Client: A tryptophan stands out in this site on the target, a DUF2267 domain-containing protein from Oxalobacteraceae. How does my 63-residue minibinder meet it?

Target: MQMLNTRFFEAIASAVDLDDPAEQFLAQRFMIEAIGRVTSQLPEVAKSAAAVAKRFITGAATAEEVIAERVRLWRAIEGRDQSDKPDVLKIRTAICILHPMDIANSAETLEYFFMFWQQAGLAQAELEAAIQNKYGI

Starting binder: MTIKELMEVLEKKLAEVEDEAVKADIKFLLFILRQKAQYGDEPAYEEDGANDLKDSIEKVLAA

A model of the two together, with the target as the first chain:
Amino acid sequence: MQMLNTRFFEAIASAVDLDDPAEQFLAQRFMIEAIGRVTSQLPEVAKSAAAVAKRFITGAATAEEVIAERVRLWRAIEGRDQSDKPDVLKIRTAICILHPMDIANSAETLEYFFMFWQQAGLAQAELEAAIQNKYGI
Amino acid sequence: MTIKELMEVLEKKLAEVEDEAVKADIKFLLFILRQKAQYGDEPAYEEDGANDLKDSIEKVLAA
Repeated sequence: MQMLNTRFFEAIASAVDLDDPAEQFLAQRFMIEAIGRVTSQLPEVAKSAAAVAKRFITGAATAEEVIAERVRLWRAIEGRDQSDKPDVLKIRTAICILHPMDIANSAETLEYFFMFWQQAGLAQAELEAAIQNKYGI
Repeated sequence: MTIKELMEVLEKKLAEVEDEAVKADIKFLLFILRQKAQYGDEPAYEEDGANDLKDSIEKVLAA
């Protein structure tokens, strides 16, 4: 049986060309908005991730600031990064917005963002609101 | 090169690298590849066309 968020990803992947740079940029903006909507549900270490990522894509933060943020998050789950504990899964979900598009393909990143959002137990209504806002689904 | 072969190469590189930024990038790529491996040990990417994953892997291996 297919997970609900897999269906959302497939709907987006059918509606837009995720190899198109403009769609990759939109996907990154979508993920940043989604994480921003649930900052209160994140472990303390991850609460600044959306703000740093948003400042980067608007030119208000440097690449070095984004790098420092993702290093900090990876360090927080060092040795337990494959755990299924909610705090680890939430950090891994947030990490998706801190890796530049030239390190990870946006389609794979977006697919796994949806999957880990669901597994982490982040507020589904907030994800759906971000989907509606960016993709109109 | 298959998904599992690439994961082995990346794990070796991860053990060699001291730069925290490069380590984070490798960990993220391993995360992506681990999820792909659940669908079978297939070639990780197509030889031509959209090669973002290939480019990302080559970048970290060159670091």

Consultant: That is target W74, which touches A24, K27 and F28 on the binder's second helix. The helix continues past target Y112 and F116, while the third helix meets the target loop from D102 to N105. All structures and binding changes here are computed by structure prediction, not measured.

Client: Binder A24 rests against target W74, and I32 against target E108. What does A24M+I32V do?

Consultant: It is predicted to bind far more weakly, with no reliable placement on the target. Methionine may be too bulky beside W74, but the shortened side chain at 32 could also be responsible.

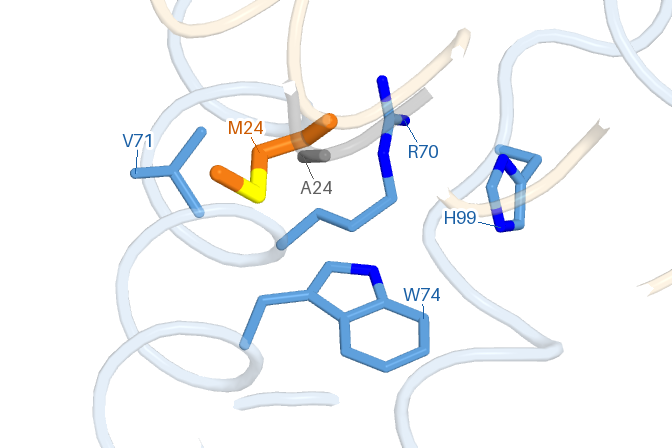
A24M near target R70, V71, W74 and H99, with the old side chain gray, the new one orange and target residues blue. The close-ups each come from a single predicted structure, whose polar contacts are dashed; the text follows the consensus of the predictions, so the two can differ.

Client: And A24S alone, at that same W74 contact?

Consultant: It scores below the starting design. The serine hydrogen-bonds to target R70 but leaves W74, and binder A21 picks up target I67. A methyl against the aromatic ring may be worth more than that polar bond.

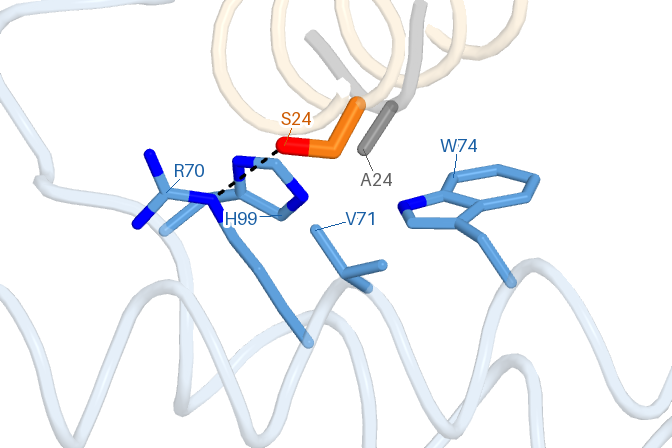
A24S with target R70, V71, W74 and H99.

Client: What about R34S+K36R? Binder R34 touches target Q82, while K36 has a salt bridge to target E108 and a backbone hydrogen bond with Y112.

Consultant: The pair is expected to hurt badly, and no dependable complex emerges. Serine probably cannot reach Q82, and arginine keeps lysine's charge but alters its shape. Either could matter.

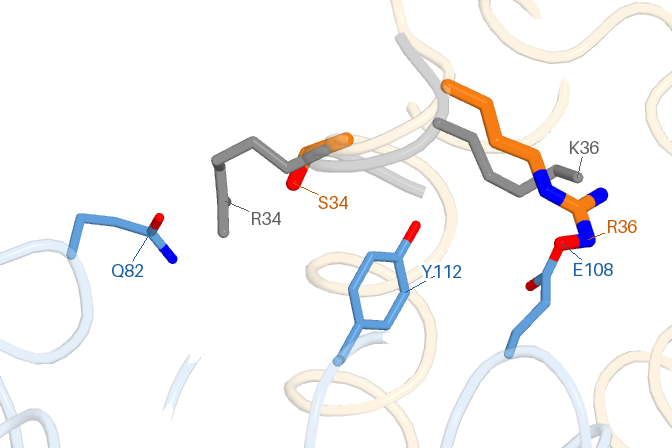
R34S+K36R with target Q82, E108 and Y112.

Client: Binder F28 sits among target W74, I95, C96, H99 and A104, and Q35 lies on Y112, M115 and F116. How does F28E+Q35E fare?

Consultant: Far below the starting design, without a trustworthy binding arrangement. Both changes put negative charge against largely nonpolar surfaces, where shedding water is probably costly.

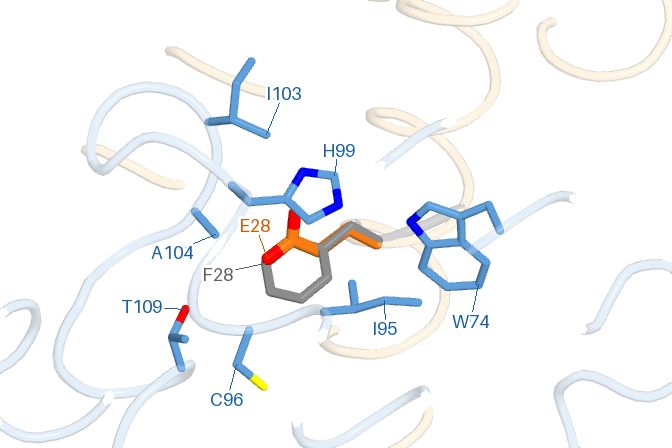
F28E laid onto the earlier design's pose, with target W74, I95, C96, H99 and I103.

Client: Take F31L+Y39R. Binder F31 contacts target R92, Y112 and F116, and Y39 only grazes target E111.

Consultant: This candidate is predicted to bind much more tightly and becomes the best design so far, so both changes carry forward. L31 touches W74 and F116, and R39 forms a salt bridge with E111. Binder L29 gains target I103, though the F28 contact with A104, I32 with E108 and Q35 with M115 are lost. The new charge pair, a better fit for leucine, or both could explain the gain.

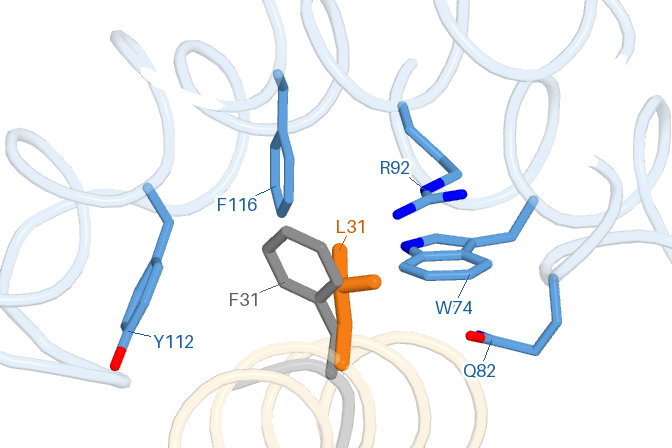
F31L with target W74, Q82, R92, Y112 and F116.

Client: On that design, binder S56 lies against target I103 and hydrogen-bonds to its backbone. What happens with S56W?

Consultant: It is predicted to impair binding severely. Tryptophan touches H99 and I103 but gives up the hydrogen bond, while binder L29 loses I103 and K36 loses Y112. The big ring probably disturbs a close approach that serine allows.

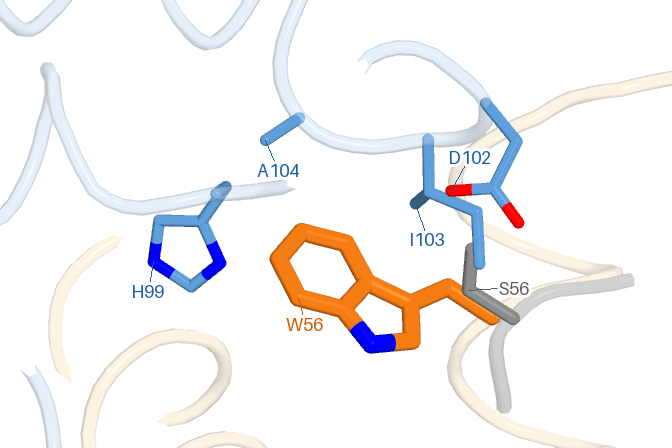
S56W with target H99, D102, I103 and A104.

Client: And Q35W, where the binder's glutamine lies on target Y112 and F116?

Consultant: Predicted binding is about unchanged, so Q35 stays. Tryptophan keeps Y112 and trades F116 for E111 and M115, while binder K36 loses Y112. There seems to be room for a ring, with gains and losses cancelling.

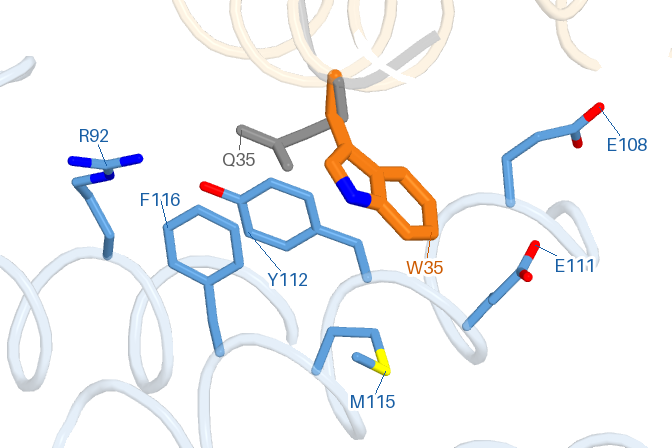
Q35W with target E111, Y112, M115 and F116.

Client: Binder F28 now contacts target W74, I95, C96 and H99. What does F28S do?

Consultant: It scores far below the best design so far, and its position on the target becomes uncertain. Serine presumably leaves empty the pocket that the phenyl ring fills.

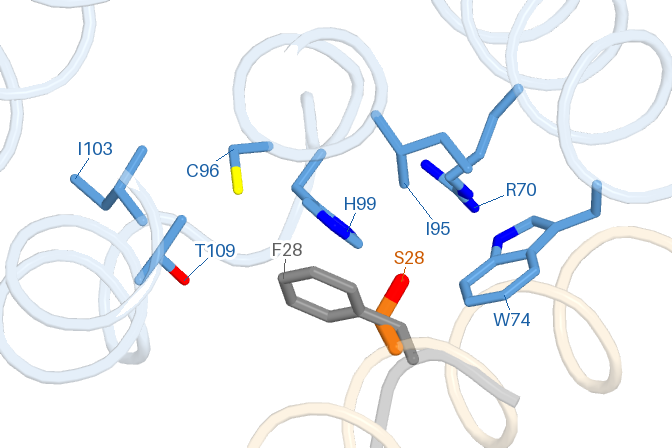
F28S with target W74, I95, C96 and H99.

Client: Binder E20 touches target V71 and forms a salt bridge with R75. How about E20F?

Consultant: That is expected to hurt. Phenylalanine touches V71, W74, R75 and E78, but the salt bridge goes, as does binder K36's contact with Y112. Charge pairing seems more useful here than added nonpolar surface.

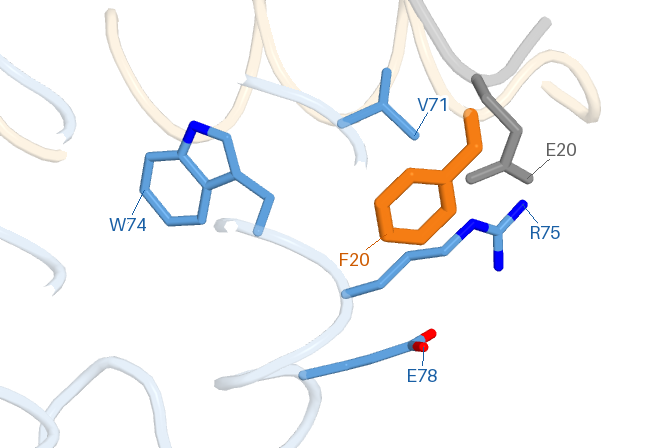
E20F with target V71, W74, R75 and E78.

Client: Consider F28H+K36M. Binder F28 occupies the pocket by target W74, and K36 pairs with target E108 and touches Y112.

Consultant: The candidate is predicted to bind far more weakly, with no credible docking. Histidine is smaller and more polar than phenylalanine, and methionine cannot form a salt bridge. Their shares of the loss can't be separated.

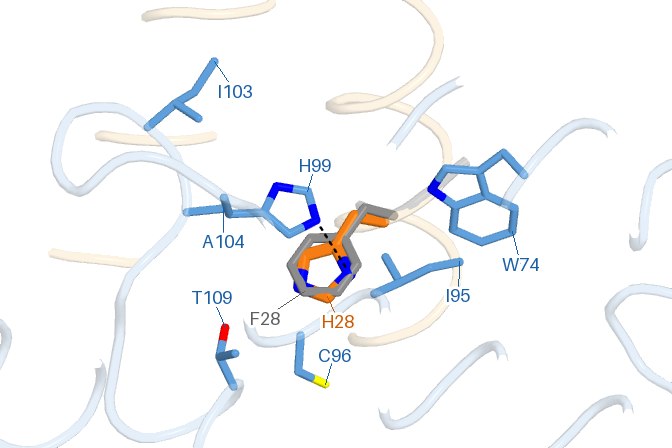
F28H with target W74, I95, C96 and H99.

Client: What about L31F+Q35E? Binder L31 touches target W74 and F116, and Q35 touches Y112 and F116.

Consultant: Together they are predicted to impair binding greatly. The restored F31 keeps F116 but swaps W74 for R92, while E35 holds both aromatic contacts and adds a salt bridge to R92. Leucine may fit better at 31, or charge may be costly at 35. Either way, a new salt bridge does not guarantee a gain.

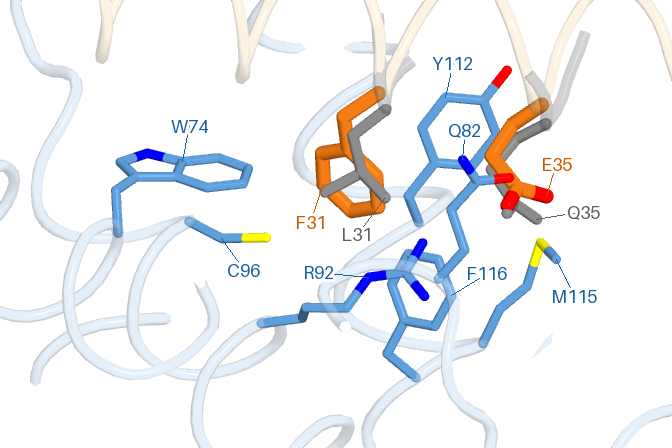
L31F+Q35E with target W74, R92, Y112 and F116.

Client: And F28L, in the pocket formed by target W74, I95, C96 and H99?

Consultant: It scores far below the best design so far. Leucine retains only H99, and a new hydrogen bond from binder D25 to H99 does not compensate. Being nonpolar is apparently not enough, and the pocket likely needs the ring's reach and flat shape.

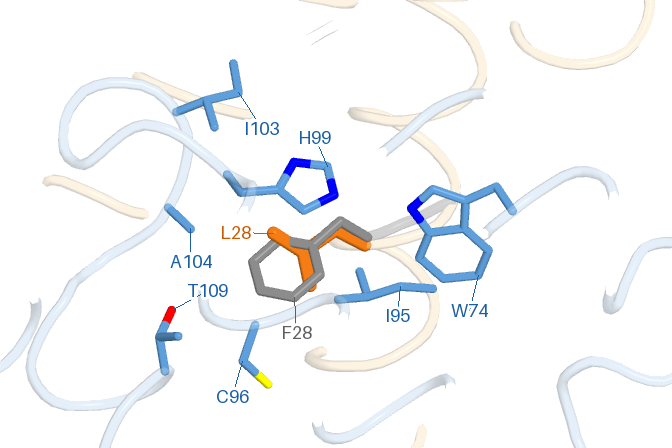
F28L with target W74, I95, C96 and H99.

Client: Binder D25 forms a salt bridge with target R70 and touches I103, while R34 contacts target Q82. What comes of D25R+R34S?

Consultant: Binding is predicted to be much weaker, and no convincing complex forms. Arginine at 25 would face the like charge of R70. But R34S also appears in an earlier candidate with a large drop, so repulsion may not be the cause.

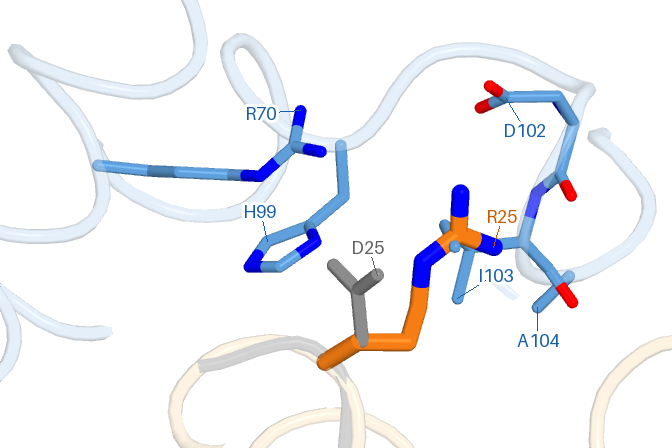
D25R laid onto the earlier design's pose, with target R70, H99, D102 and I103.

Client: How does L29G+L53V do? Binder L29 rests on target I103, and L53 just brushes target N105.

Consultant: It is expected to hurt. Neither new residue keeps a stable contact with the target. Losing the leucine against I103 may matter, and both glycine and valine are less favorable in helices than leucine.

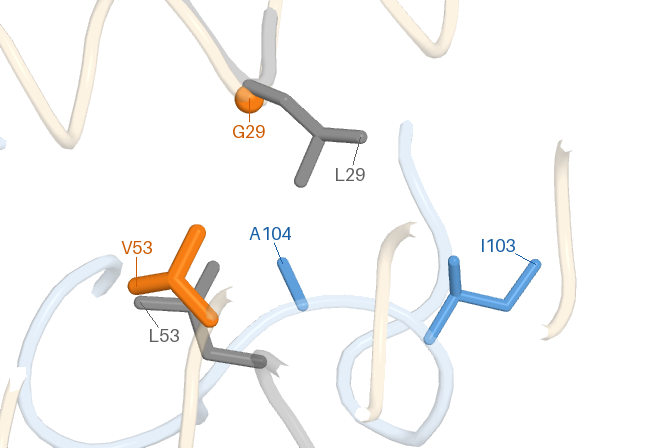
L29G+L53V with target I103 and A104.

Client: Binder D52 now has only faint contact with target Q24, I103 and N105. What does D52H do?

Consultant: It is predicted to improve binding, and joins L31 and R39 in the best design so far. Histidine settles against target D102 and A104. It probably helps by adding contact and removing a negative charge near D102, even though binder D41 now sits near the like-charged target E108.

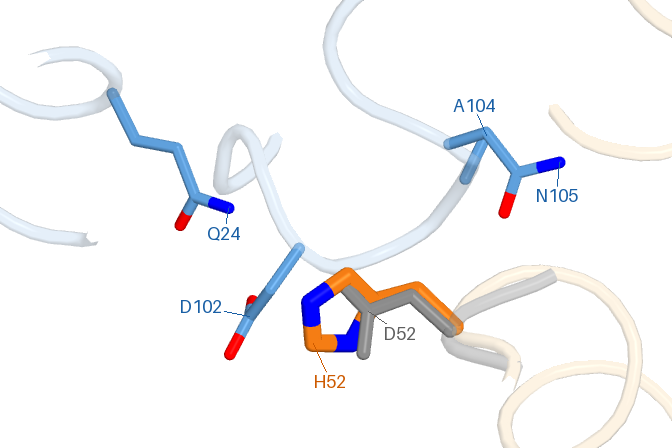
D52H with target Q24, D102, A104 and N105.

Client: In that design, binder R34 has a salt bridge to target D81 and touches Q82, and Q35 still lies on Y112 and F116. What about R34A+Q35N?

Consultant: The pair scores far below it. Alanine makes no lasting contact, and asparagine touches M115 instead of the aromatic rings. Binder L31 shifts from F116 to R92 and Y112, I32 moves from A104 to E108, and H52 loses D102. Shortening these side chains seems to unsettle the wider interface.

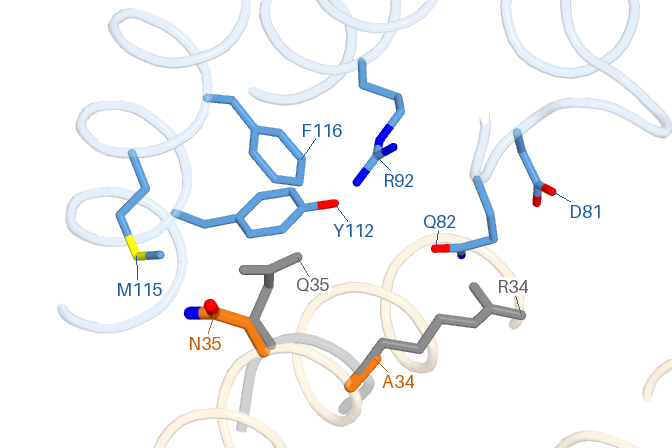
R34A+Q35N with target D81, Q82, Y112, M115 and F116.

Client: And Q35E+L53W? Binder Q35 has those same aromatic neighbors, and L53 now touches target A104.

Consultant: That is predicted to bind more weakly. E35 keeps Y112 and F116, while W53 keeps A104 and hydrogen-bonds to E108. Binder L31 gains R92 and D41 moves clear of E108, but I32 loses A104 and H52 loses D102. Charge at 35 or bulk at 53 may outweigh the gains.

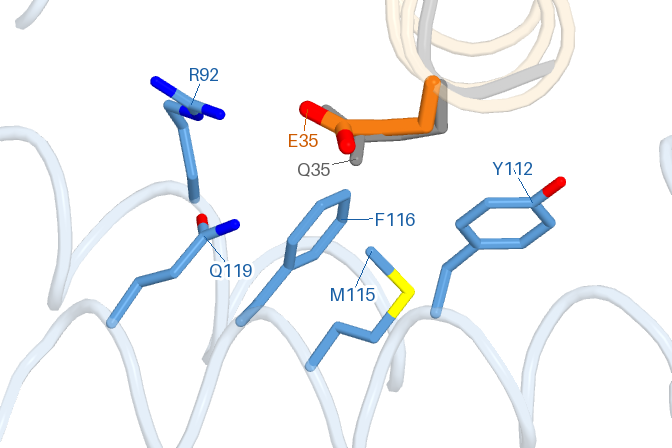
Q35E with target R92, Y112, M115, F116 and Q119.

Client: What of A24G+N51Y? Binder A24 rests on target W74, and N51, in a loop, hardly reaches target N105.

Consultant: It is expected to hurt considerably. Glycine all but loses W74, while tyrosine reaches E108. New contacts appear, including a hydrogen bond from binder Q35 to target Q119, but E20 loses its packing against R75, L31 loses F116 and I32 loses A104. The missing methyl may loosen the helix, though the tyrosine could also shift the binder.

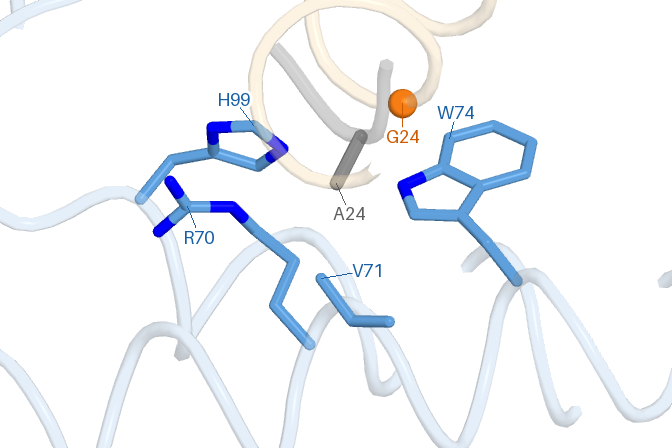
A24G with target R70, V71, W74 and H99.

Client: Which design comes out best overall?

Consultant: The one carrying F31L+Y39R+D52H. It is predicted to bind much more tightly than the start, with a confidently modelled interface.

Final binder: MTIKELMEVLEKKLAEVEDEAVKADIKFLLLILRQKAQRGDEPAYEEDGANHLKDSIEKVLAA

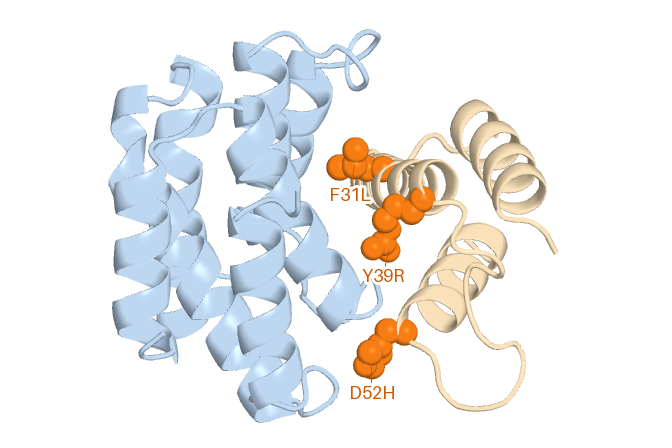
The whole final complex, with the target pale blue, the binder pale orange and side chains that differ from the start as orange spheres.

Client: So what does this target want from a binder?

Consultant: The predictions favor phenylalanine at binder 28, filling the pocket of target W74, I95, C96 and H99. They also favor alanine at 24 against W74, glutamate at 20 paired with R75, serine at 56 bonded to the I103 backbone, and histidine over aspartate at 52, beside D102. Position 35 accepts glutamine or tryptophan against Y112.

Leucine at 31 against target F116 and arginine at 39 facing E111 are favored as a pair. The best design also keeps binder L29 on target I103 and salt bridges from binder D25 to target R70, R34 to D81 and K36 to E108, though none of these binder residues is changed in isolation.

The predictions argue against smaller or polar side chains at 28, serine at 24, bulk at 56, and trading the charge at 20 for a ring. Less certainly, they disfavor shortening R34 or putting negative charge at 35.